The target is a VOC domain-containing protein from an unclassified Chloroflexota bacterium, or possibly one domain of it. Its binding site consists mostly of beta strands, with exposed aromatic and aliphatic side chains set among charged ones.

Target sequence: MPDTAFGLSTIGQVLVPVRDAERAAAFYRDALGLRFLFAFPHMAFFDADGVRLYLAEPERRDFDGRATLYFRVPDIGAAVEALEARGVSFGERPHVVHRDGSSELWMCFTKDPDGNNIGLMSEVPLAG

The starting design was a 71-residue minibinder: SNYEKFVAHGEPFLGGETLDLSKFEDYPDEKEAIEEELKNLDPDEEYMLVTVFEVDENGKVVDISFSFIKV

A model of the two together, with the target as the first chain:
């Protein structure tokens, strides 16, 4: 049942598209002073006080500069139901994108009215 | 385990399209797994490739998980 007080809040990650991941990473690290976490070809991750900054080069289109926001939610099924009751459409139901020995990471995506991606994520501890 | 997890996603694509997977060149088993699952996608649906990197305390990638998520 949707709660009338329900709302998204905690941003877990922000994708900022960049034209050159190494150049952008140097800017965020050296000029802005963010803490570097991890890099893979064409991408880099930083910590911003518990929010992951995810820099990535778009591969398939002209650069458009759109960000992606990833919100952490405690109960992704309930979040989807509440948002669907308000007319939000999800591409598919939440499902596990990663599992390790201690937890599962659940995700799903929707779009805002301008086509920007909005992600929901929930890390669920495994019960014994 | 104290491995950190990092979530990435690619741009939306139609199920019949090819993807440039050169960033996985040093991970040939994972690249092959992605390529094999790509063949099973519905060409009438739009997807994103979601990748989760498990990284140890030394910054080394110890596992790569992936999912194709409809959008």
């Amino acid at each position: 049942m949707p709660d009338t007080a329900f709302g998204l809040s905690t941003i877990g990650q922000v994708l900022v598209p960049v034209r050159d991941a190494e150049r952008a990473a140097a800017f965020y690290r050296d000029a802005l002073g963010l803490r570097f976490l991890f890099a893979f070809p064409h991408m880099a991750f930083f910590d911003a006080d518990g929010v992951r900054l995810y820099l990535a080069e778009p591969e398939r289109r002209d650069f458009d500069g759109r960000a992606t926001l990833y919100f952490r939610v405690p109960d992704i099924g309930a979040a989807v139901e509440a948002l669907e009751a308000r007319g939000v459409s999800f591409g598919e139901r939440p499902h596990v994108v990663h599992r390790d020995g201690s937890s599962e990471l659940w995700m799903c995506f929707t779009k805002d009215p301008d086509g920007n991606n909005i992600g929901l994520m929930s890390e669920v501890p495994l019960a014994g | 385990s104290n491995y950190e997890k990092f979530v990435a996603h690619g741009e939306p694509f139609l199920g019949g399209e090819t993807l440039d997977l050169s960033k996985f060149e040093d991970y040939p088993d994972e690249k092959e797994a992605i390529e094999e699952e790509l063949k099973n996608l519905d060409p009438d649906e739009e997807y994103m490739l979601v990748t989760v990197f498990e990284v140890d305390e030394n910054g080394k990638v110890v596992d790569i998980s992936f999912s194709f998520i409809k959008v």

The binder's first strand lay along the target's sheet, hydrogen bonding through its backbone to target Gln13 and Tyr54. Its other strands reached target Phe38 and Phe40 on one side and Val97, His98 and Phe109 on the other. All structures and binding outcomes here were estimated by computation, and none was measured. Each step was made on, and compared with, the best design so far, called the working design.

The first step, p.Phe6Pro, replaced a first-strand ring that rested against target Leu37, Phe38, Phe45 and Arg52. With this substitution, predicted affinity fell, and the starting design was retained. The variant could not be placed reliably on the target. Proline probably gave up hydrophobic contact, and its constrained backbone may also have disturbed the strand.

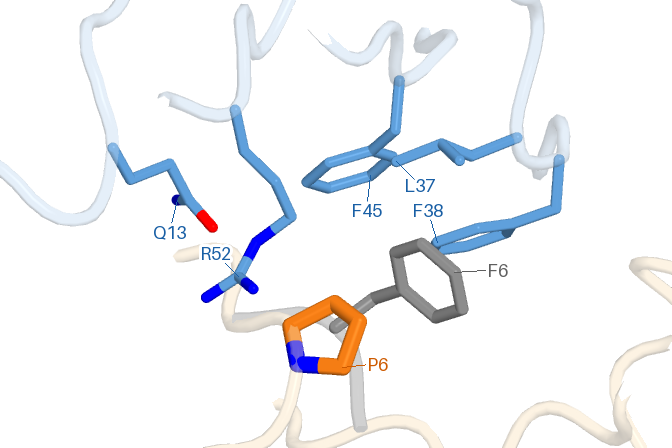
The p.Phe6Pro substitution, with the old side chain in gray, the new one in orange, and target residues including Leu37, Phe38, Phe45 and Arg52 in blue. Here and below, any dashes link polar atoms that lie close in one sampled model; only those that persist from model to model count as bonds in the text.

The next step paired p.Val7Trp with p.Gly10Ala in the same strand. Val7 touched target Met107 and made a backbone hydrogen bond to Gln13, while Gly10 had no steady partner. Predicted binding was preserved, and the pair was not adopted. Ala10 engaged target Tyr70 and Phe109, and Trp7 took over the patch around target Phe38, while binder Phe6 moved to target His98. The strand had apparently slipped by one residue, trading contacts without net benefit.

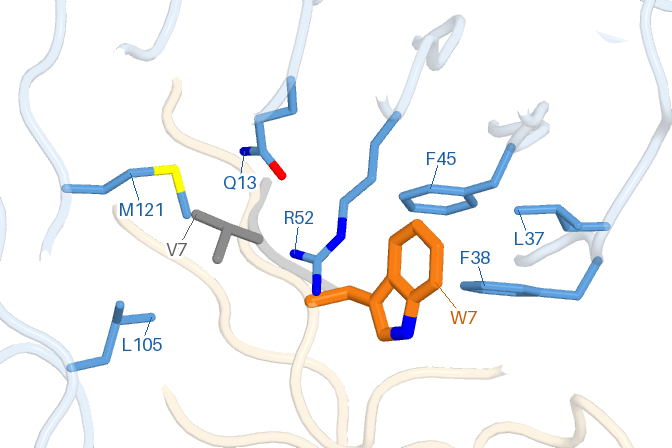
The p.Val7Trp substitution, shown with target Leu37, Phe38, Phe45 and Arg52.

Then p.Lys5Glu, p.Ala8Val, p.Asp20Leu and p.Glu46Arg came together. Lys5, in a loop, formed salt bridges with target Asp100 and Glu123, and Ala8 sat against target Met43 and Tyr54. Binder Asp20 had no lasting contact, and Glu46 only grazed target Lys111. When introduced, the set impaired predicted binding and was dropped. No dependable bound arrangement emerged. Charge repulsion at position 5 or crowding at position 8 could be responsible.

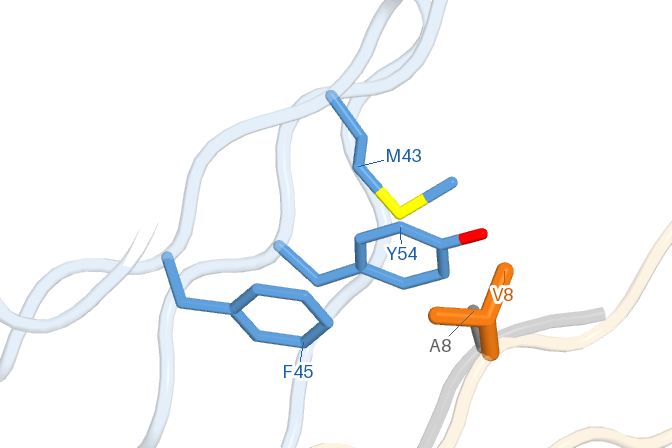
The p.Ala8Val substitution, overlaid on the earlier design's pose beside target Met43, Phe45 and Tyr54.

Another step combined p.Lys5Arg, p.Glu17Asp, p.Ile64Leu and p.Lys70Ile. Besides Lys5, this changed a loop glutamate paired with target Arg60 and third-strand residues touching target Phe40 and Glu92. What the set did, basically, was leave predicted binding as it was, so it was not kept. The binder shifted, Arg5 lacked the old salt bridges, Asp17 scarcely reached Arg60, and Ile70 lost contact, while Leu64 stayed on Phe40. Those salt bridges therefore seemed dispensable.

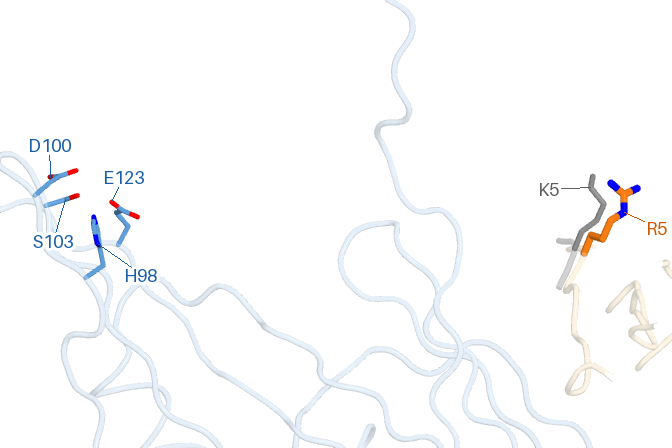
The p.Lys5Arg substitution, shown with target His98, Asp100 and Glu123.

The substitutions p.Ala8Trp and p.Tyr27Met changed the alanine facing target Met43 and Tyr54 and a loop tyrosine on target Phe40. With both, the binder was expected to bind less avidly, and they were discarded. Its placement was uncertain. Tryptophan may have been too bulky for the alanine's space, although its effect was not isolated.

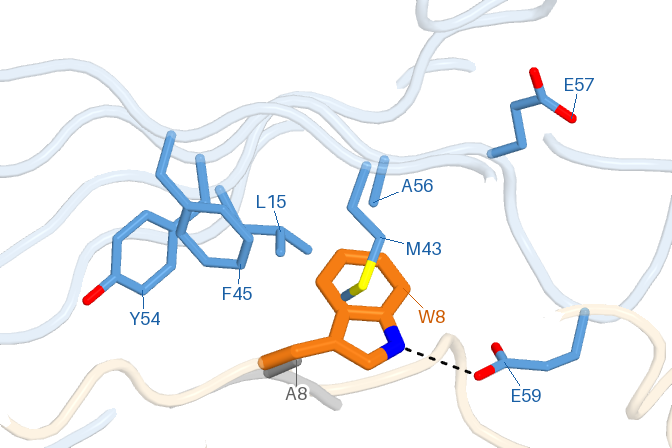
The p.Ala8Trp substitution among target Leu15, Met43, Phe45 and Tyr54.

Next, p.Tyr3Leu changed a loop residue without a steady contact, and p.Val7Trp again replaced the valine beside target Met107. Predicted affinity stayed about where it was, and neither was kept. This time Trp7 remained on the valine's side, reaching target Gln13, Tyr70, Leu105, Met107 and Met121, while Leu3 found no partner. The contacts do not explain why the broader coverage brought no gain.

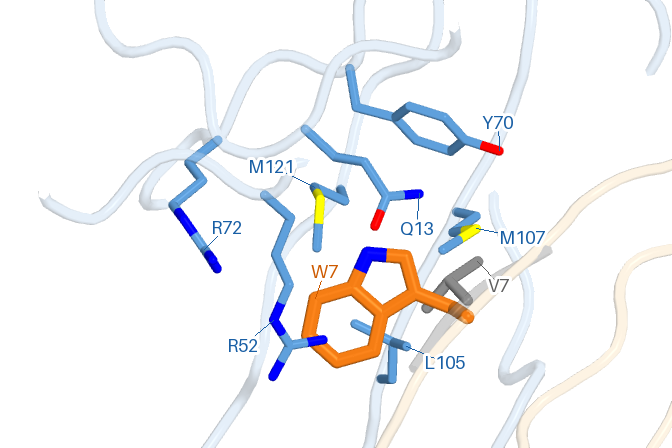
The p.Val7Trp substitution beside target Gln13, Tyr70, Leu105, Met107 and Met121.

The following step made p.Val7Trp alone, at the same contact with target Gln13 and Met107. Computed binding was preserved, and the working design stood. The indole found the same neighbours as in the previous step, suggesting that extra bulk there added little and that p.Tyr3Leu had not masked a benefit.

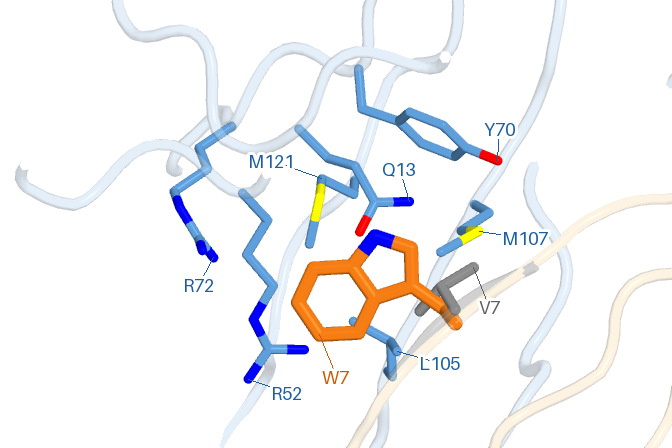
The lone p.Val7Trp substitution with target Gln13, Tyr70, Leu105, Met107 and Met121.

Then p.Val7Trp was joined by p.Glu11Ile. Glu11, further along the first strand, touched target Pro58 and Arg60 and hydrogen bonded to the Arg60 backbone. The pair had essentially no effect on predicted binding and was set aside. Trp7 again lay by target Met107, and Ile11 kept both neighbours without the hydrogen bond, so nonpolar contact may have made up for its loss.

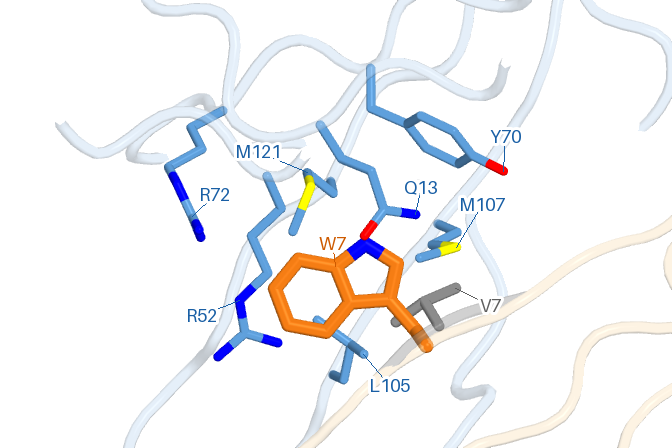
The p.Val7Trp substitution near target Gln13, Arg72, Leu105, Met107 and Met121.

The substitutions p.Gly59Asn and p.Phe68Tyr altered a loop glycine that brushed target Phe38 and a third-strand ring just within reach of target Glu92 and His95. They basically left modelled binding as it was and were not retained. Both new residues made only glancing contact, probably too peripheral to matter.

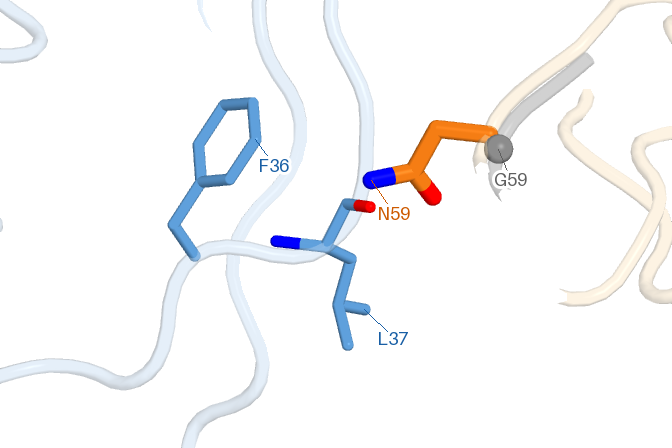
The p.Gly59Asn substitution beside target Phe36 and Leu37.

The next step combined p.Lys5Gly with p.Gly10Ala. Alongside its salt bridges, Lys5 touched target His98 and made a backbone hydrogen bond to target Arg52, whereas Gly10 had no regular partner. With this pair, the binder was predicted to bind far more avidly, and it became the working design.

Gly5 made no steady contact, while Ala10 hydrogen bonded through its backbone to target Tyr70 and nestled against that ring and Phe109. The strand changed register, meaning that its residues faced new partners: binder Val7 now met target Phe38, Phe45 and Arg52, and binder Phe6 moved to target His98. Binder Tyr3 also reached target Leu37, Phe38 and Arg52. Ala10 had accompanied a similar shift earlier without a gain, so perhaps alanine favored this register and a flexible glycine let the preceding loop accommodate it. Neither was tested alone.

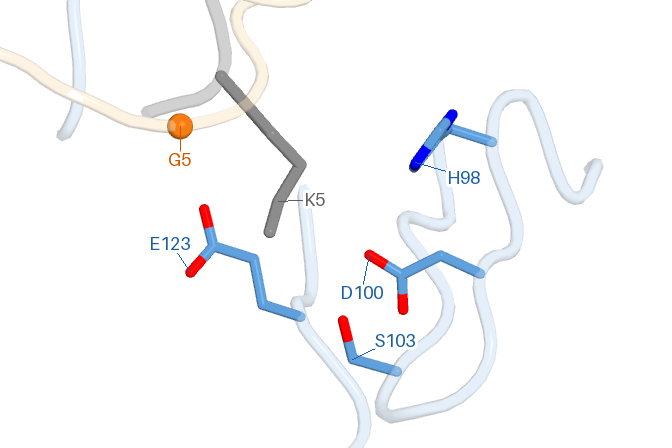
The p.Lys5Gly substitution, shown with target His98, Asp100 and Glu123.

On this background, p.Glu11Ile was tried alone. Glu11 now touched target Pro58 and Glu59 and hydrogen bonded to that loop's backbone, placing two acidic side chains close together. With isoleucine, predicted affinity rose, and the substitution was carried forward. Ile11 leaned on target Glu59, and binder Lys23 and Lys70 gained hydrogen bonds to target Glu57 and Glu92, respectively. Relief of repulsion is a likely reason, and it fits the earlier neutral result, when Glu11 had no such close acidic neighbour.

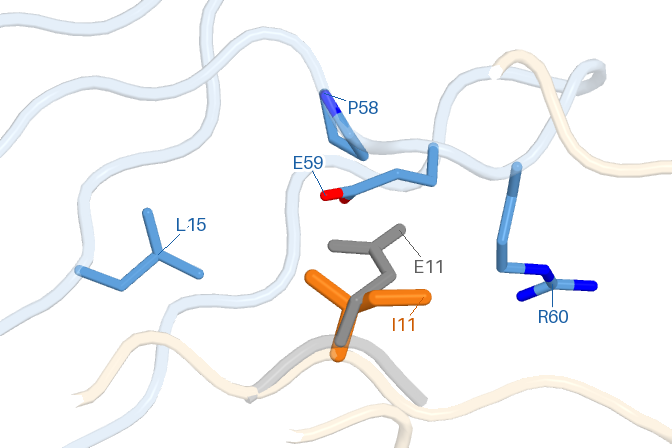
The p.Glu11Ile substitution beside target Pro58, Glu59 and Arg60.

Then came p.Tyr3Leu, p.Phe6Pro, p.Val7Trp and p.Glu30Val. Tyr3 and Val7 both contacted target Phe38 and Arg52, Phe6 lay on target His98, and Glu30, in the helix, had no steady target contact. Introduced together, they improved predicted binding, and all entered the working design.

Trp7 covered target Leu37, Phe38, Phe45 and Arg52, Pro6 made a backbone hydrogen bond to that arginine, and Leu3 touched Phe38. Binder Asn2 gained a hydrogen bond to target Asp47, while Val30 remained unengaged. Proline was probably acceptable now because position 7 had inherited the hydrophobic patch that Phe6 once covered. A substitution can thus be worth revisiting after the register changes.

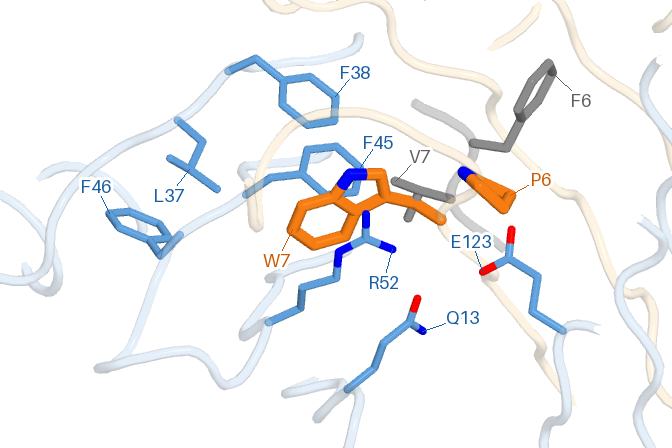
The p.Val7Trp and p.Phe6Pro substitutions with target Leu37, Phe38, Phe45 and Arg52.

The substitutions p.Glu4Lys and p.Phe53Tyr changed a loop residue whose backbone bonded to target Arg52 and a second-strand ring against target Phe40 and Met43. Predicted binding was impaired, and both were rejected. The new residues kept those contacts, but binder Asn2 lost its hold on target Asp47 and Gly50. A positive charge near Arg52 may have unsettled the loop, or the added hydroxyl may have suited its nonpolar surroundings poorly.

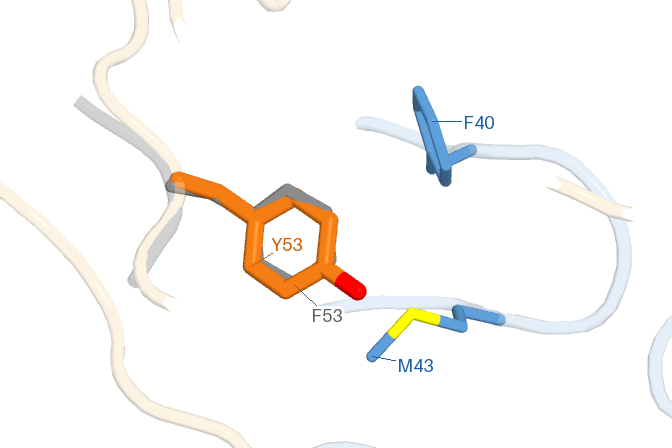
The p.Phe53Tyr substitution beside target Phe40 and Met43.

Next, p.Tyr27Val shortened a loop residue resting on target Phe40. What this did, basically, was leave expected binding unchanged, and tyrosine stayed. Val27 made no lasting contact, but binder Phe24, Phe53 and Ile64 also surrounded that target ring, which probably made the tyrosine's contribution redundant.

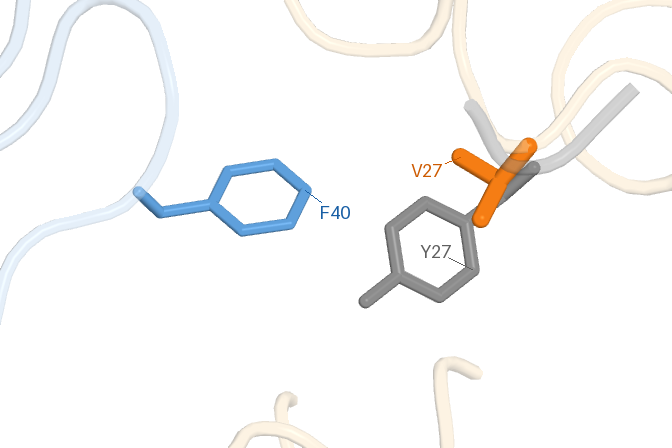
The p.Tyr27Val substitution, shown with target Phe40.

Another step paired p.Pro12Arg with p.Leu19Met. Pro12, in the first strand, skimmed target Arg60, Lys111 and Asn117, and loop residue Leu19 touched target Glu59. The prediction was that the binder might well bind just as before, so the pair was not adopted. Met19 kept the leucine's contact. Arg12 hydrogen bonded to Asn117 but approached the like-charged Lys111, and these effects may have cancelled.

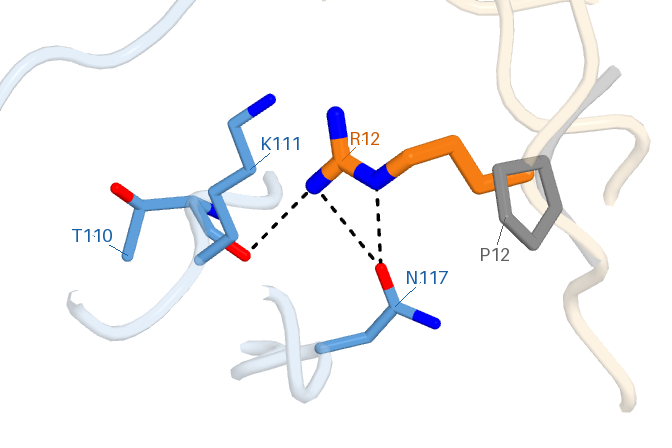
The p.Pro12Arg substitution near target Thr110, Lys111 and Asn117.

The following step made p.Glu4Trp, p.Trp7Glu, p.Phe24Tyr and p.Tyr27Lys. Glu4 bonded through its backbone to target Arg52, Trp7 covered the patch around target Phe38, and both loop aromatics touched target Phe40. With this set, predicted affinity fell sharply, and the working design stood.

Glu7 formed a salt bridge with target Arg52 but lost Leu37, which Trp4 now touched. Tyr24 stayed on Phe40, Lys27 hardly reached it, and binder Asn2 let go of target Asp47. Placing a carboxylate against aromatic rings plausibly cost more than the salt bridge returned, though the other substitutions may have contributed.

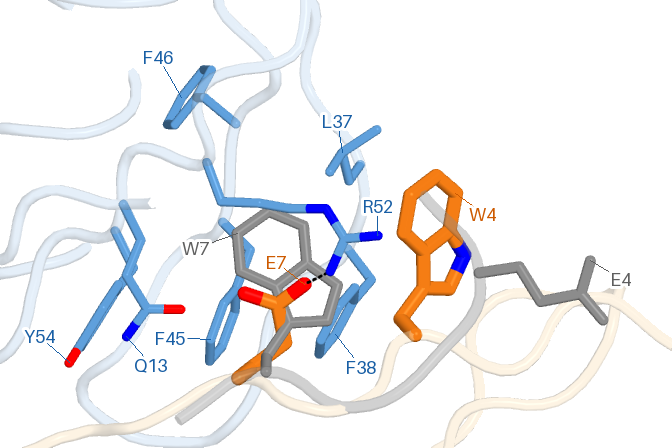
The p.Trp7Glu and p.Glu4Trp substitutions with target Leu37, Phe38, Phe45 and Arg52.

Then p.Trp7Val removed the indole from that same patch, while p.Lys70Arg changed a residue paired backbone to backbone with target Glu92. Modelled binding was impaired, and neither was kept. Arg70 maintained the pairing, but Val7 fell short of target Leu37, and binder Glu4 and Ala8 lost backbone hydrogen bonds to target Arg52 and Tyr54, respectively. This suggests, without isolating the effect, that the large ring helped seat the strand.

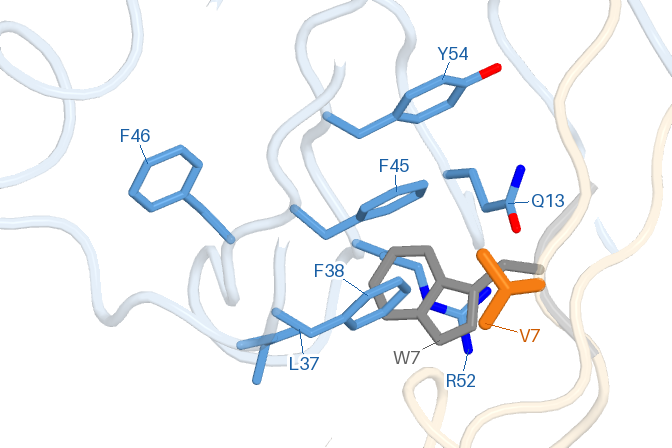
The p.Trp7Val substitution with target Leu37, Phe38, Phe45 and Arg52.

A further step combined p.Asn2Gln, p.Ala8Trp, p.Glu17Tyr and p.Val71Leu. Asn2 hydrogen bonded to target Asp47 and Arg52, and Ala8 touched target Met107 while its backbone bonded to Gln13 and Tyr54. Glu17 paired with target Arg60, and Val71 lightly brushed target Gly91 and Phe109. Together the substitutions impaired predicted binding and were dropped.

Trp8 spread across target Tyr70, Leu105, Met107 and Met121 but lost the bond to Tyr54. Gln2 turned to target Arg35, Tyr17 gave up the salt bridge, and Leu71 stayed marginal. The added bulk apparently did not compensate for the disrupted polar contacts.

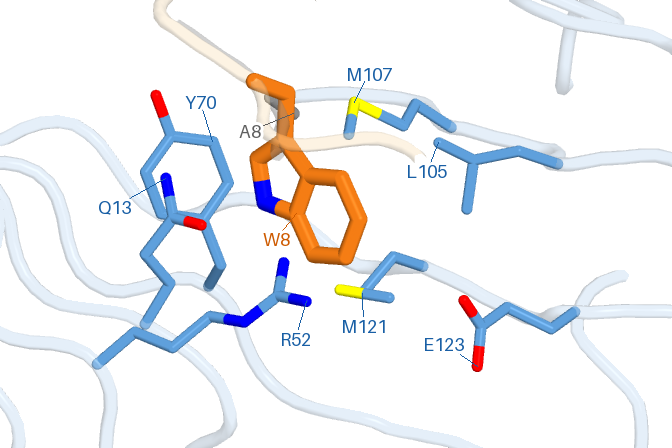
The p.Ala8Trp substitution among target Gln13, Tyr70, Leu105, Met107 and Met121.

The best design overall carried p.Tyr3Leu, p.Lys5Gly, p.Phe6Pro, p.Val7Trp, p.Gly10Ala, p.Glu11Ile and p.Glu30Val. It was predicted to bind far better than the start, with a confidently modelled interface.

Final sequence: SNLEGPWAHAIPFLGGETLDLSKFEDYPDVKEAIEEELKNLDPDEEYMLVTVFEVDENGKVVDISFSFIKV

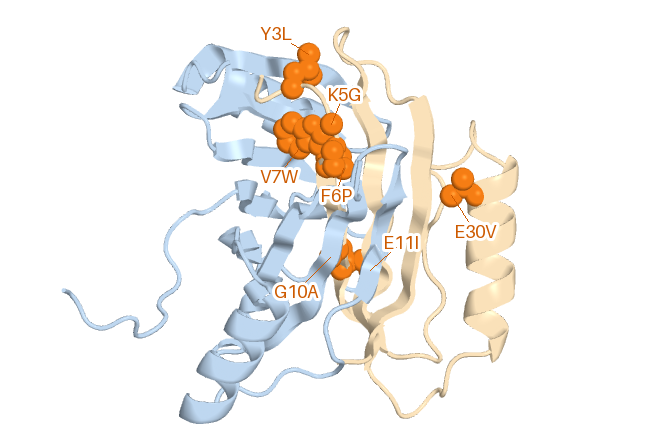
The whole final complex, with the target in pale blue, the binder in pale orange, and side chains that differ from the start as orange spheres.

Against this target, the predictions favor a first strand and preceding loop whose backbone hydrogen bonds to target Arg52, Gln13, Tyr54 and Tyr70. The preferred register came with glycine at binder position 5 and alanine at 10 together. Within it, the predictions favor a large aromatic at 7 over target Leu37, Phe38 and Phe45, a small residue at 8, and a nonpolar one at 11 beside target Glu59. Binder Asn2 against target Asp47 also accompanied the best results. Around this core, binder Phe24, Phe53 and Ile64 supplied hydrophobic contact with target Phe40, as Met48, Val50 and Ile69 did with target Phe109.

The predictions argue against leaving the target's Phe38 patch uncovered, putting a carboxylate on it, placing an acid at binder position 11 close to target Glu59, or enlarging binder position 8, although much of that evidence came from combined substitutions. Extra bulk toward target Met107 and changes at the rim brought no predicted gain, and proline at binder position 6 was acceptable only once position 7 covered the hydrophobic patch.